Tuning an antibody Fv against a bacterial RidA family protein

The target is a bacterial protein of the RidA family, possibly a single domain of it. The site combines helical surface, neighbouring strand residues and several loops. All the structures and binding effects that follow are computed, and none has been measured.

Target sequence: MKIFFFALSIAVGCSTPARAQSVTHIQTQSAGIATGVWVGAKGTPAVYGNTLSQAENAFTKIQTLLKEQGLGMGDIVMMRVYMAADPAMDNKLDFAGMNTAYAKFFGTPEQPNKPARSTVQVAALVAAGALLEVEVQAARSSPSVPTQ

Starting Fv, heavy chain (HC) and light chain (LC): VH: EVQLQESGPSLVKPSQTLSLTCSVTGDYNSDNFWSWIRKFPGNKLEYMGYIFLNDDTDYHPSLKSRISITRDTSKNQYYLQLNSVTTEDTATYYCASLFDFVWGAGTTVTVSS VL: DIVLTQSPATLSVTPGDSVSLSCRASQSKEAPVHWYQQKSHESPRLLIKYTSIRASGIPSRFSGSGSGTDFTLSINSVETEDFGMYFCQQQYGNRTTFGGGTKLEIK

Here is the predicted structure of the unmutated complex.
Amino acid sequence: MKIFFFALSIAVGCSTPARAQSVTHIQTQSAGIATGVWVGAKGTPAVYGNTLSQAENAFTKIQTLLKEQGLGMGDIVMMRVYMAADPAMDNKLDFAGMNTAYAKFFGTPEQPNKPARSTVQVAALVAAGALLEVEVQAARSSPSVPTQ
Amino acid sequence: EVQLQESGPSLVKPSQTLSLTCSVTGDYNSDNFWSWIRKFPGNKLEYMGYIFLNDDTDYHPSLKSRISITRDTSKNQYYLQLNSVTTEDTATYYCASLFDFVWGAGTTVTVSS
Amino acid sequence: DIVLTQSPATLSVTPGDSVSLSCRASQSKEAPVHWYQQKSHESPRLLIKYTSIRASGIPSRFSGSGSGTDFTLSINSVETEDFGMYFCQQQYGNRTTFGGGTKLEIK
């Protein structure tokens, strides 16, 4: 039950071995919670890509984090998608691009579960050229529950 | 599950304004892009436009001068207005949440004298 | 804007035949295609989403494939309930485009 121990304990400014590297274990009755927000952009602004590629990158990073904790994308219970207008899409959201990436991880035969999802447009994201950030909460329940 | 139902007149005279209502229920997991589509008697579909949660709209270029899509979120209703209709606007009209792949039942509108 | 061209416009077959319906985009946008069936007096019914994923409750005789500009809906062993109109749809940005449709009819 250390699922979010290391993901949430990234020590900012951890240049010394001091107490800045504290880890908080939060255990619910059923499972730990994975929480993360990631801009889909990776590398330098020149390689951030369009909304589709940034969304794929964000979902891939989330999947990798969950796998390290013994969880899958089907264990996500809440998702928040923060989107900025895409200059290449006449300064509108590229909603189709985001959903094309989403459909690779959710609602497939291999992973049929979809989380509660809120998608909002924001005026801007912190990094120039960033088009989306994704926040998730994932949880593991007691012994597996039969899918309906 | 998102459910949609169109309502409005079945007969409209040429040069009048066609006004339709889309009533939405069960939209808790919806993408909040609400579209209007019509099917002509020849079985051709035409995407008319959308309204998004932030009131952003976009319309098919051929309709841009006479179409308006609006909403009332307190009633969870979305509206189509099409001005200056002609007999060529005779069609079955659907509201849809296309990113959720959900369609209303459709309402047939005849434009005739 | 993207134009989706469906061919053939009409396809006459006997139940039991296997068929392929074509949808071609005028340009590639790295965007998938969705397929609908529409019978008389009914709303469109989603068959295939994101090019190749069958919608819930759709029989395995329906399948989709394609990429770039060329997309295909395949029906293995057409059944009598399969006759009707078939439309492809592509979404790019916030806009949607529909193909002209293919009518599948009994020979």
């Amino acid at each position: 039950m250390k699922i979010f121990f290391f993901a949430l304990s990234i020590a900012v400014g951890c240049s010394t071995p001091a107490r800045a590297q504290s880890v908080t274990h939060i255990q619910t009755q059923s499972a730990g919670i994975a929480t993360g927000v990631w801009v889909g952009a990776k590398g330098t602004p020149a390689v951030y890509g369009n909304t589709l590629s940034q969304a794929e990158n964000a979902f891939t990073k989330i999947q990798t984090l969950l796998k390290e904790q013994g969880l899958g994308m089907g264990d996500i219970v809440m998702m928040r998608v923060y989107m900025a207008a895409d200059p290449a899409m006449d300064n509108k959201l590229d909603f189709a691009g985001m959903n094309t990436a989403y459909a690779k991880f959710f609602g497939t035969p291999e992973q049929p579960n979809k989380p509660a999802r809120s998608t909002v447009q924001v005026a801007a994201l912190v990094a120039a050229g960033a088009l989306l950030e994704v926040e998730v909460q994932a949880a593991r329940s007691s012994p597996s529950v039969p899918t309906q | 599950e998102v459910q949609l139902q169109e309502s409005g007149p079945s007969l409209v005279k040429p040069s009048q304004t066609l006004s339709l209502t889309c009533s939405v229920t069960g939209d808790y997991n919806s993408d909040n892009f609400w579209s209007w589509i019509r099917k002509f008697p020849g079985n051709k579909l035409e995407y008319m436009g959308y309204i998004f949660l932030n009131d952003d709209t976009d319309y098919h270029p051929s309709l841009k001068s006479r179409i308006s899509i609006t909403r009332d979120t307190s009633k969870n209703q979305y509206y189509l207005q099409l001005n200056s209709v002609t007999t060529e606007d005779t069609a079955t009209y659907y509201c849809a949440s296309l990113f959720d792949f959900v369609w209303g039942a459709g309402t047939t509108v005849t434009v005739s004298s | 804007d993207i134009v989706l061209t469906q061919s053939p416009a009409t396809l006459s077959v006997t139940p039991g035949d296997s068929v392929s319906l074509s949808c071609r985009a005028s340009q590639s946008k790295e965007a998938p295609v969705h397929w609908y069936q529409q019978k008389s007096h009914e709303s469109p019914r989603l068959l295939i989403k994101y090019t190749s994923i069958r919608a819930s409750g759709i029989p395995s005789r329906f399948s989709g494939s394609g990429s770039g500009t060329d997309f295909t809906l395949s029906i293995n062993s057409v059944e009598t309930e399969d006759f009707g109109m078939y439309f492809c749809q592509q979404q790019y940005g916030n806009r949607t485009t529909f193909g002209g449709g293919t009518k599948l009819e009994i020979k």

Numbering runs sequentially along each chain and follows no antibody scheme. Binder residues are marked HC or LC, and unmarked residues belong to the target.

1. What happens when HC N32D, HC L53F and LC G93K arrive together? The HC positions, in CDR-H1 and CDR-H2, have no steady target contact, while LC G93 in CDR-L3 makes a backbone hydrogen bond with A96. The candidate is superior by the score and becomes the current lead. HC F53 lies against L93, T119 and V120, HC D32 grazes F95, and LC K93 takes over from LC Y92 against M89. HC D31 gains a hydrogen bond to T119, and LC N94 one to the A96 backbone. The new aromatic packing plausibly helps, but no swap can be credited alone.

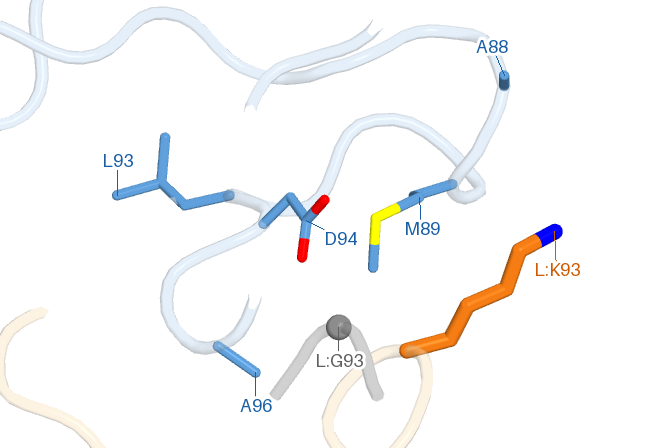
LC G93K near target M89, L93 and A96, with the old side chain gray, the new one orange and target residues blue. Here and below, any dashes link polar atoms that lie close in one sampled model; some don't hold up in repeat predictions, and the text doesn't count them.

2. How does added charge fare, with HC S30D and HC F99K? HC S30 has no lasting contact, and HC F99 in CDR-H3 rests on F95, A96 and N99. The modelled interaction gets weaker, so the current lead stays. HC D30 also finds no partner. The lysine keeps only F95 and brings a positive charge close to R117, so lost packing and repulsion may both contribute.

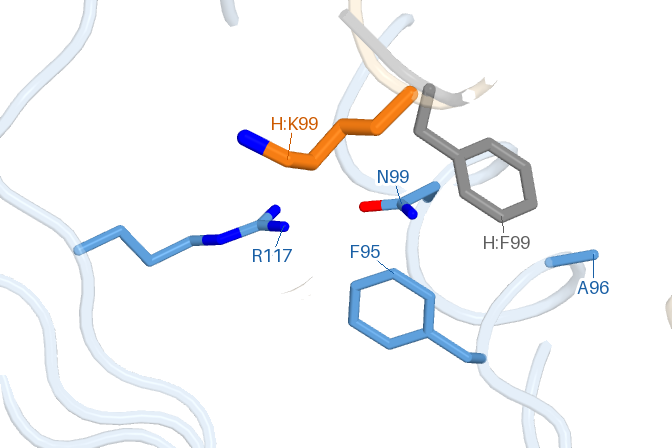
HC F99K with target F95, A96, N99 and R117.

3. What about HC F53L, HC N54R and HC F99Y? HC F53 covers L93, T119 and V120, its neighbour HC N54 hydrogen-bonds to Q121, and HC F99 sits on the helix bearing F95. This candidate comes out far behind in the prediction and is dropped. Tyrosine preserves the phenylalanine's contacts, but leucine only skims L93 and T119, arginine scarcely reaches Q121, and HC D31 leaves F95. Suspicion therefore falls mainly on the CDR-H2 swaps.

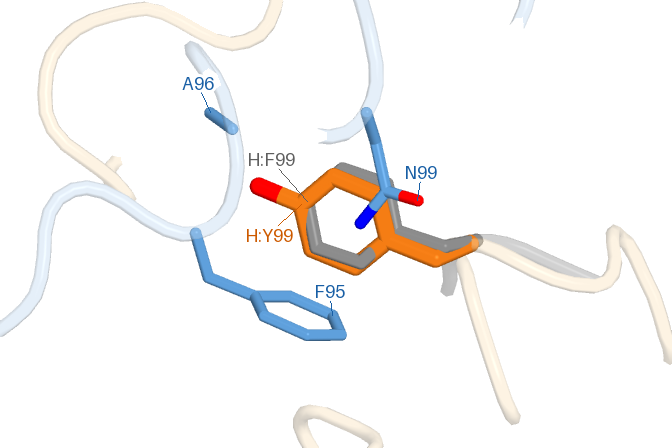
HC F99Y with target F95, A96 and N99.

4. LC Y50 in CDR-L2 lies against helical T100 and A103, so what does LC Y50L do? It gives a poorer predicted binder and is not kept. Leucine touches both residues plus K104, HC D100 gains a salt bridge with K114, and LC K49 no longer sits near that like charge. These seemingly favorable contacts do not explain the result.

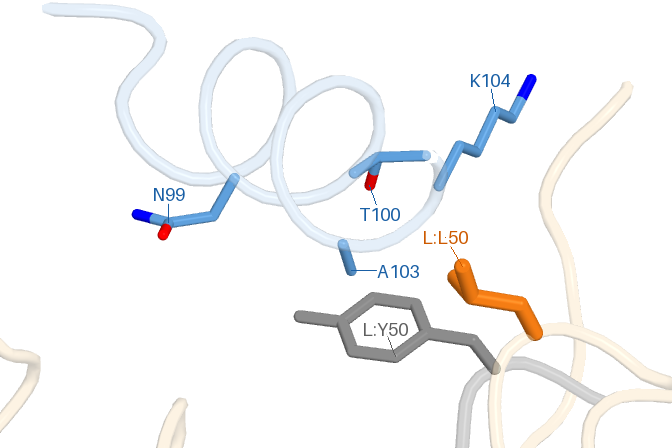
LC Y50L with target N99, T100, A103 and K104.

5. What follows from HC N29I, HC F33V and HC F99Q? In CDR-H1, HC N29 brushes R117 and HC F33 presses on F95, while HC F99 spans F95, A96 and N99. The combination is inferior by the score, leaving the current lead in place. Isoleucine has no steady partner, valine still meets F95, and glutamine keeps F95 and hydrogen-bonds to N99 but loses A96. A polar bond may be poor compensation for less nonpolar cover.

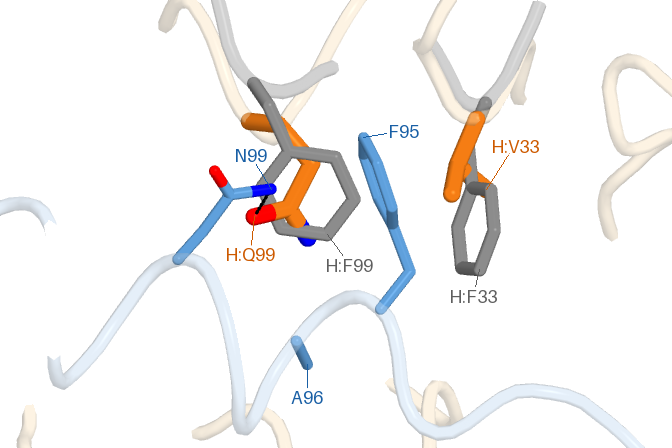
HC F99Q and HC F33V with target F95, A96 and N99.

6. HC D31 forms a salt bridge with R117, hydrogen-bonds to T119, and packs against F95 and T119. What does the neutral amide of HC D31N change? The swap is predicted to be damaging and is set aside. Asparagine only skims F95, R117, S118 and T119, and HC F53 loses T119 too. Because the shape hardly changes, the negative charge is probably what anchors this loop to the strand.

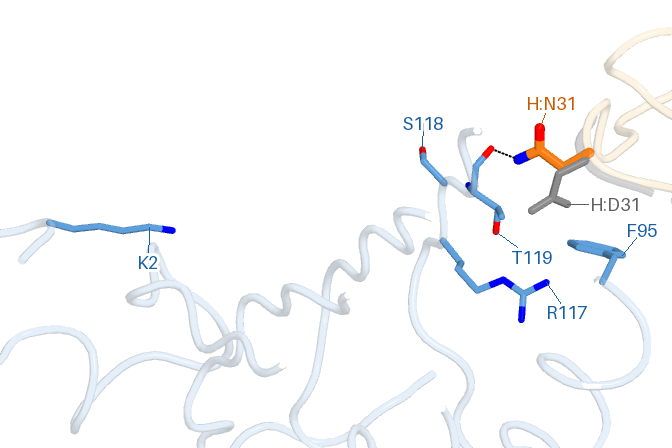
HC D31N with target F95, R117, S118 and T119.

7. Where do HC N29V and LC Y50R take the design? The asparagine lightly touches R117, and the tyrosine covers T100 and A103. The modelled interaction gets much weaker, and neither swap is retained. Valine has no stable contact. Arginine keeps A103 and bonds to the G107 backbone, but both it and LC P32 are now off T100. New contacts to K92 and P109 elsewhere apparently cannot make up for a looser fit on the helix.

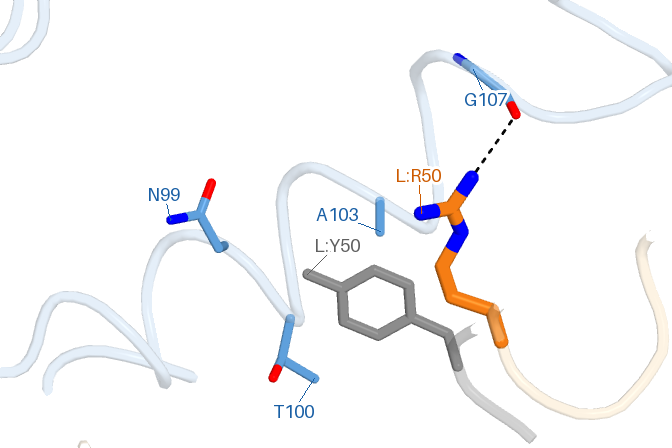
LC Y50R with target N99, T100, A103 and G107.

8. What do HC S30R, HC D32L and HC N54S do together? HC S30 has no regular partner, HC D32 grazes F95, and HC N54 bonds to Q121. The candidate comes out behind in the prediction and is discarded. Leucine packs against F95, but neither arginine nor serine holds a contact. The unchanged HC D31 loses F95 and its bonds to R117 and T119, suggesting that nearby swaps can dislodge an anchor.

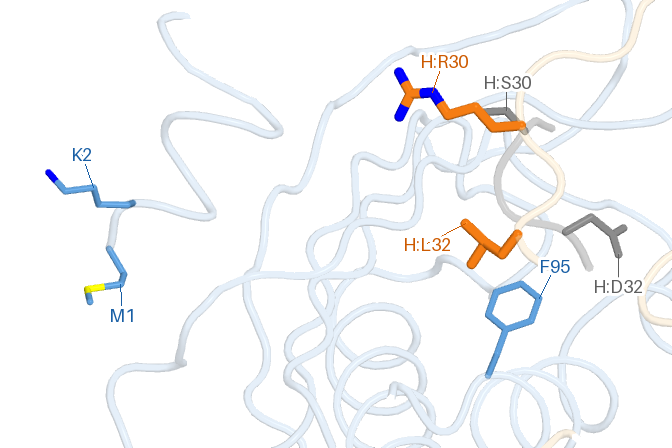
HC S30R and HC D32L with target M1, K2 and F95.

9. HC F52 in CDR-H2 sits on L93 and F95. How is HC F52E received there? The result is inferior by the score, so phenylalanine stays. Glutamate makes no steady contact, and although HC F53 picks up F95, HC D31 loses it and LC P32 loses T100. A carboxylate is costly to strip of water, and this greasy patch likely offers nothing in return.

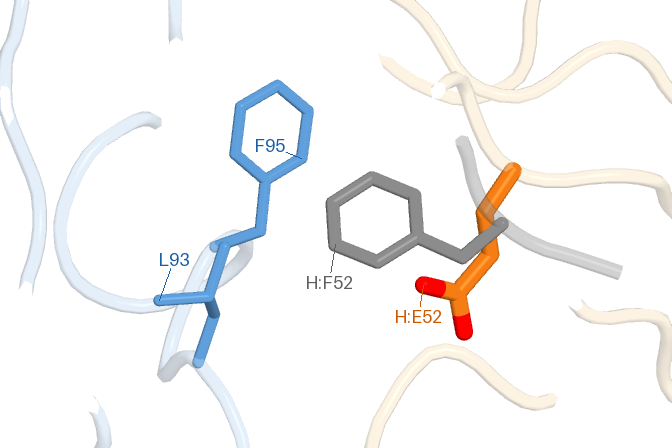
HC F52E with target L93 and F95.

10. LC K93 rests against M89 in a target loop, so what does the larger ring of LC K93W bring? The swap is predicted to be tolerated, scoring about level, and the current lead keeps its lysine. Tryptophan reaches A88 as well as M89, but LC N94 loses its hydrogen bonds to the L93 and A96 backbone. Gain and loss may cancel.

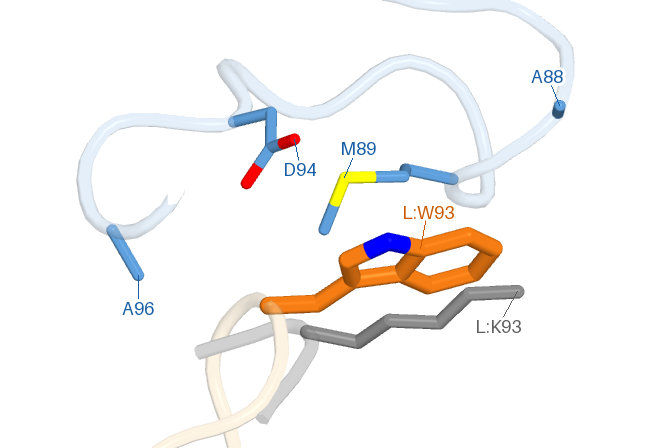
LC K93W with target A88, M89, D94 and A96.

11. HC N29 only brushes R117. What is the effect of HC N29R alone? It is predicted to be advantageous, and this candidate becomes the current lead. The arginine sits near the like charge of R117, which would ordinarily be unfavorable. HC T57 gains a backbone hydrogen bond to K92, but that also appeared in candidate 7, so the contacts offer no clear explanation.

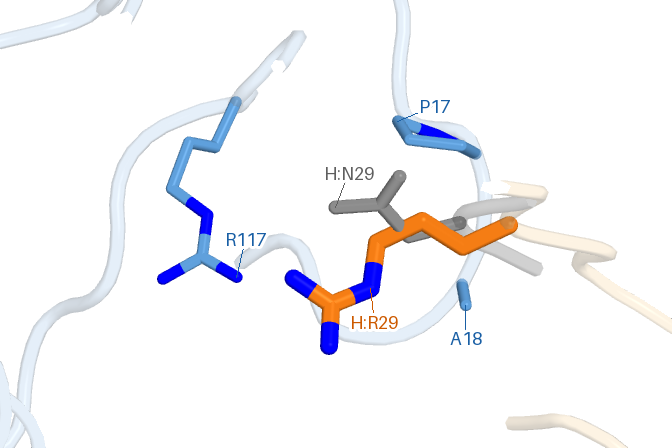
HC N29R with target P17, A18 and R117.

12. How do the conservative swaps HC F33L and HC D56E fare? HC F33 lies on F95, and HC D56 in CDR-H2 by now hardly reaches K92. The pair makes a better predicted binder and is carried forward as the current lead. Leucine keeps F95, while the longer glutamate lies along K92 and hydrogen-bonds to the L93 backbone. HC F53 adds Q121, and LC N94 packs against F95. Extra reach may explain the gain, though neither swap is tested alone.

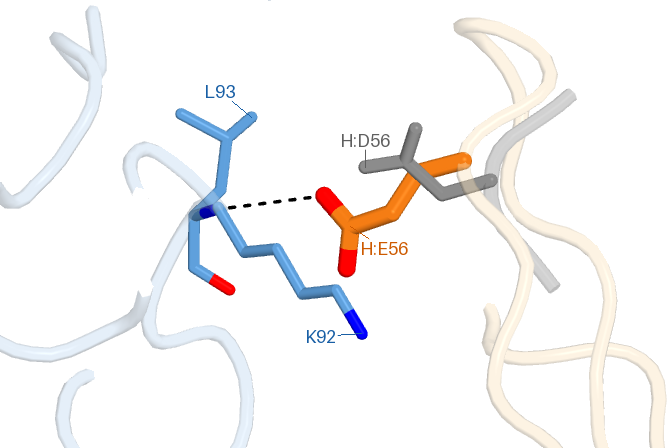
HC D56E with target K92 and L93.

13. What comes of HC W34Y with HC F99T? The tryptophan in CDR-H1 makes no steady target contact, and the phenylalanine still covers F95, A96 and N99. The modelled interaction gets weaker, and the current lead stands. Tyrosine likewise has no partner, and threonine retains only F95. Despite new backbone bonds elsewhere, HC D31 loses its salt bridge and HC F53 loses L93 and Q121. Threonine may be too small, though the other swap could disturb the loop's support.

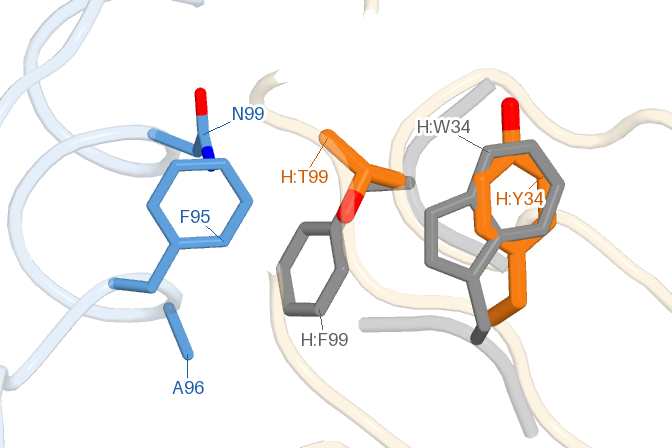
HC F99T and HC W34Y with target F95, A96 and N99.

14. What about HC L33R, HC E56D and LC P32S? The leucine touches F95, the glutamate engages K92 and the L93 backbone, and the CDR-L1 proline rests on T100. The candidate is far inferior by the score and is dropped. Its placement on the target is too uncertain for contacts to be read. Putting a charge beside F95 could be costly, but that remains a guess.

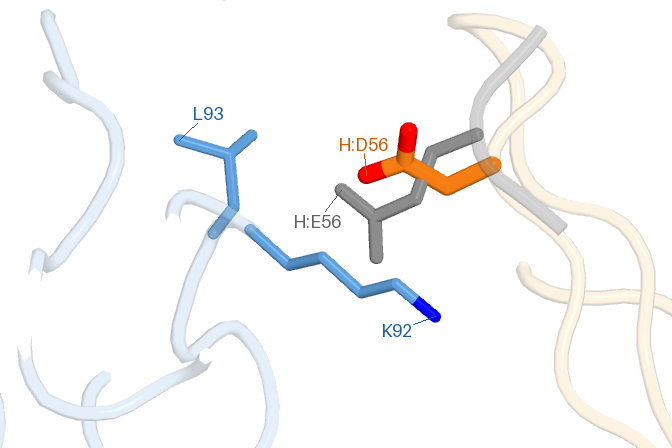
HC E56D with target K92 and L93.

15. How do HC R29Y and LC Y50S play out? At this stage the arginine just grazes R117, and the tyrosine lies against A103. The result is a much poorer predicted binder, and neither swap is adopted. HC Y29 packs against Y102, P115 and R117, with hydrogen bonds to Y102 and the P115 backbone, while serine only skims the helix. HC L33 loses F95, and HC F52 and HC F53 both lose L93. New contacts at the edge seem unable to replace that central packing.

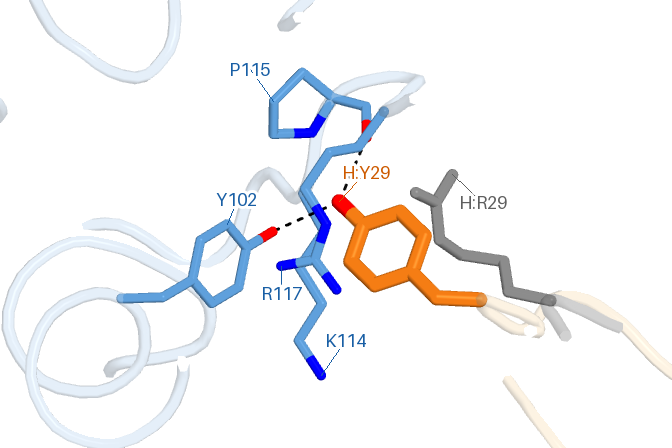
HC R29Y with target Y102, K114, P115 and R117, the old binder laid onto the new pose.

The best design overall is candidate 12, carrying HC N29R, HC N32D, HC F33L, HC L53F, HC D56E and LC G93K. It comes out far ahead of the start in the prediction, and its modelled interface is moderately confident.

Final sequence: VH: EVQLQESGPSLVKPSQTLSLTCSVTGDYRSDDLWSWIRKFPGNKLEYMGYIFFNDETDYHPSLKSRISITRDTSKNQYYLQLNSVTTEDTATYYCASLFDFVWGAGTTVTVSS VL: DIVLTQSPATLSVTPGDSVSLSCRASQSKEAPVHWYQQKSHESPRLLIKYTSIRASGIPSRFSGSGSGTDFTLSINSVETEDFGMYFCQQQYKNRTTFGGGTKLEIK

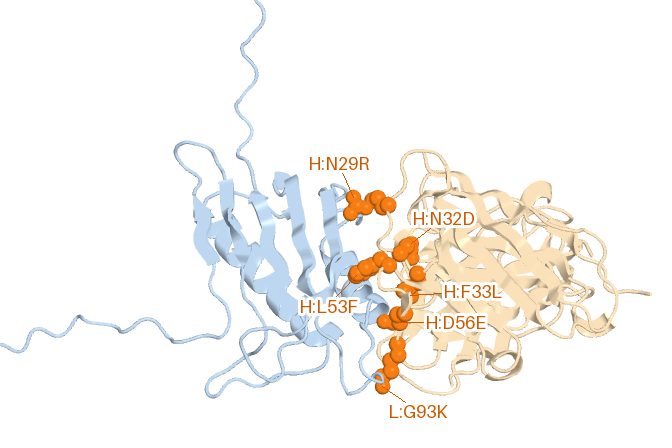
The whole final complex, with the target pale blue, the binder pale orange and side chains that differ from the start as orange spheres.

So what does this target want? The predictions favor nonpolar cover over L93 and F95, supplied by leucine at HC 33 and phenylalanine at HC 52, HC 53 and HC 99. Around that centre they favor aspartate at HC 31 for R117 and T119, asparagine at HC 54 for Q121, and glutamate at HC 56 along K92, which also forms a salt bridge with HC D58. LC N94 bonds to the target backbone, and LC P32 and LC Y50 cover the helix. LC 93 accepts lysine or tryptophan against M89, and arginine is favored at HC 29 for unclear reasons.

The single swaps argue against neutralizing HC D31, putting an acid at HC 52, or exchanging LC Y50 for leucine. Combined swaps suggest, less firmly, avoiding small or charged residues against F95, and avoiding new contacts at the rim that cost packing in the centre.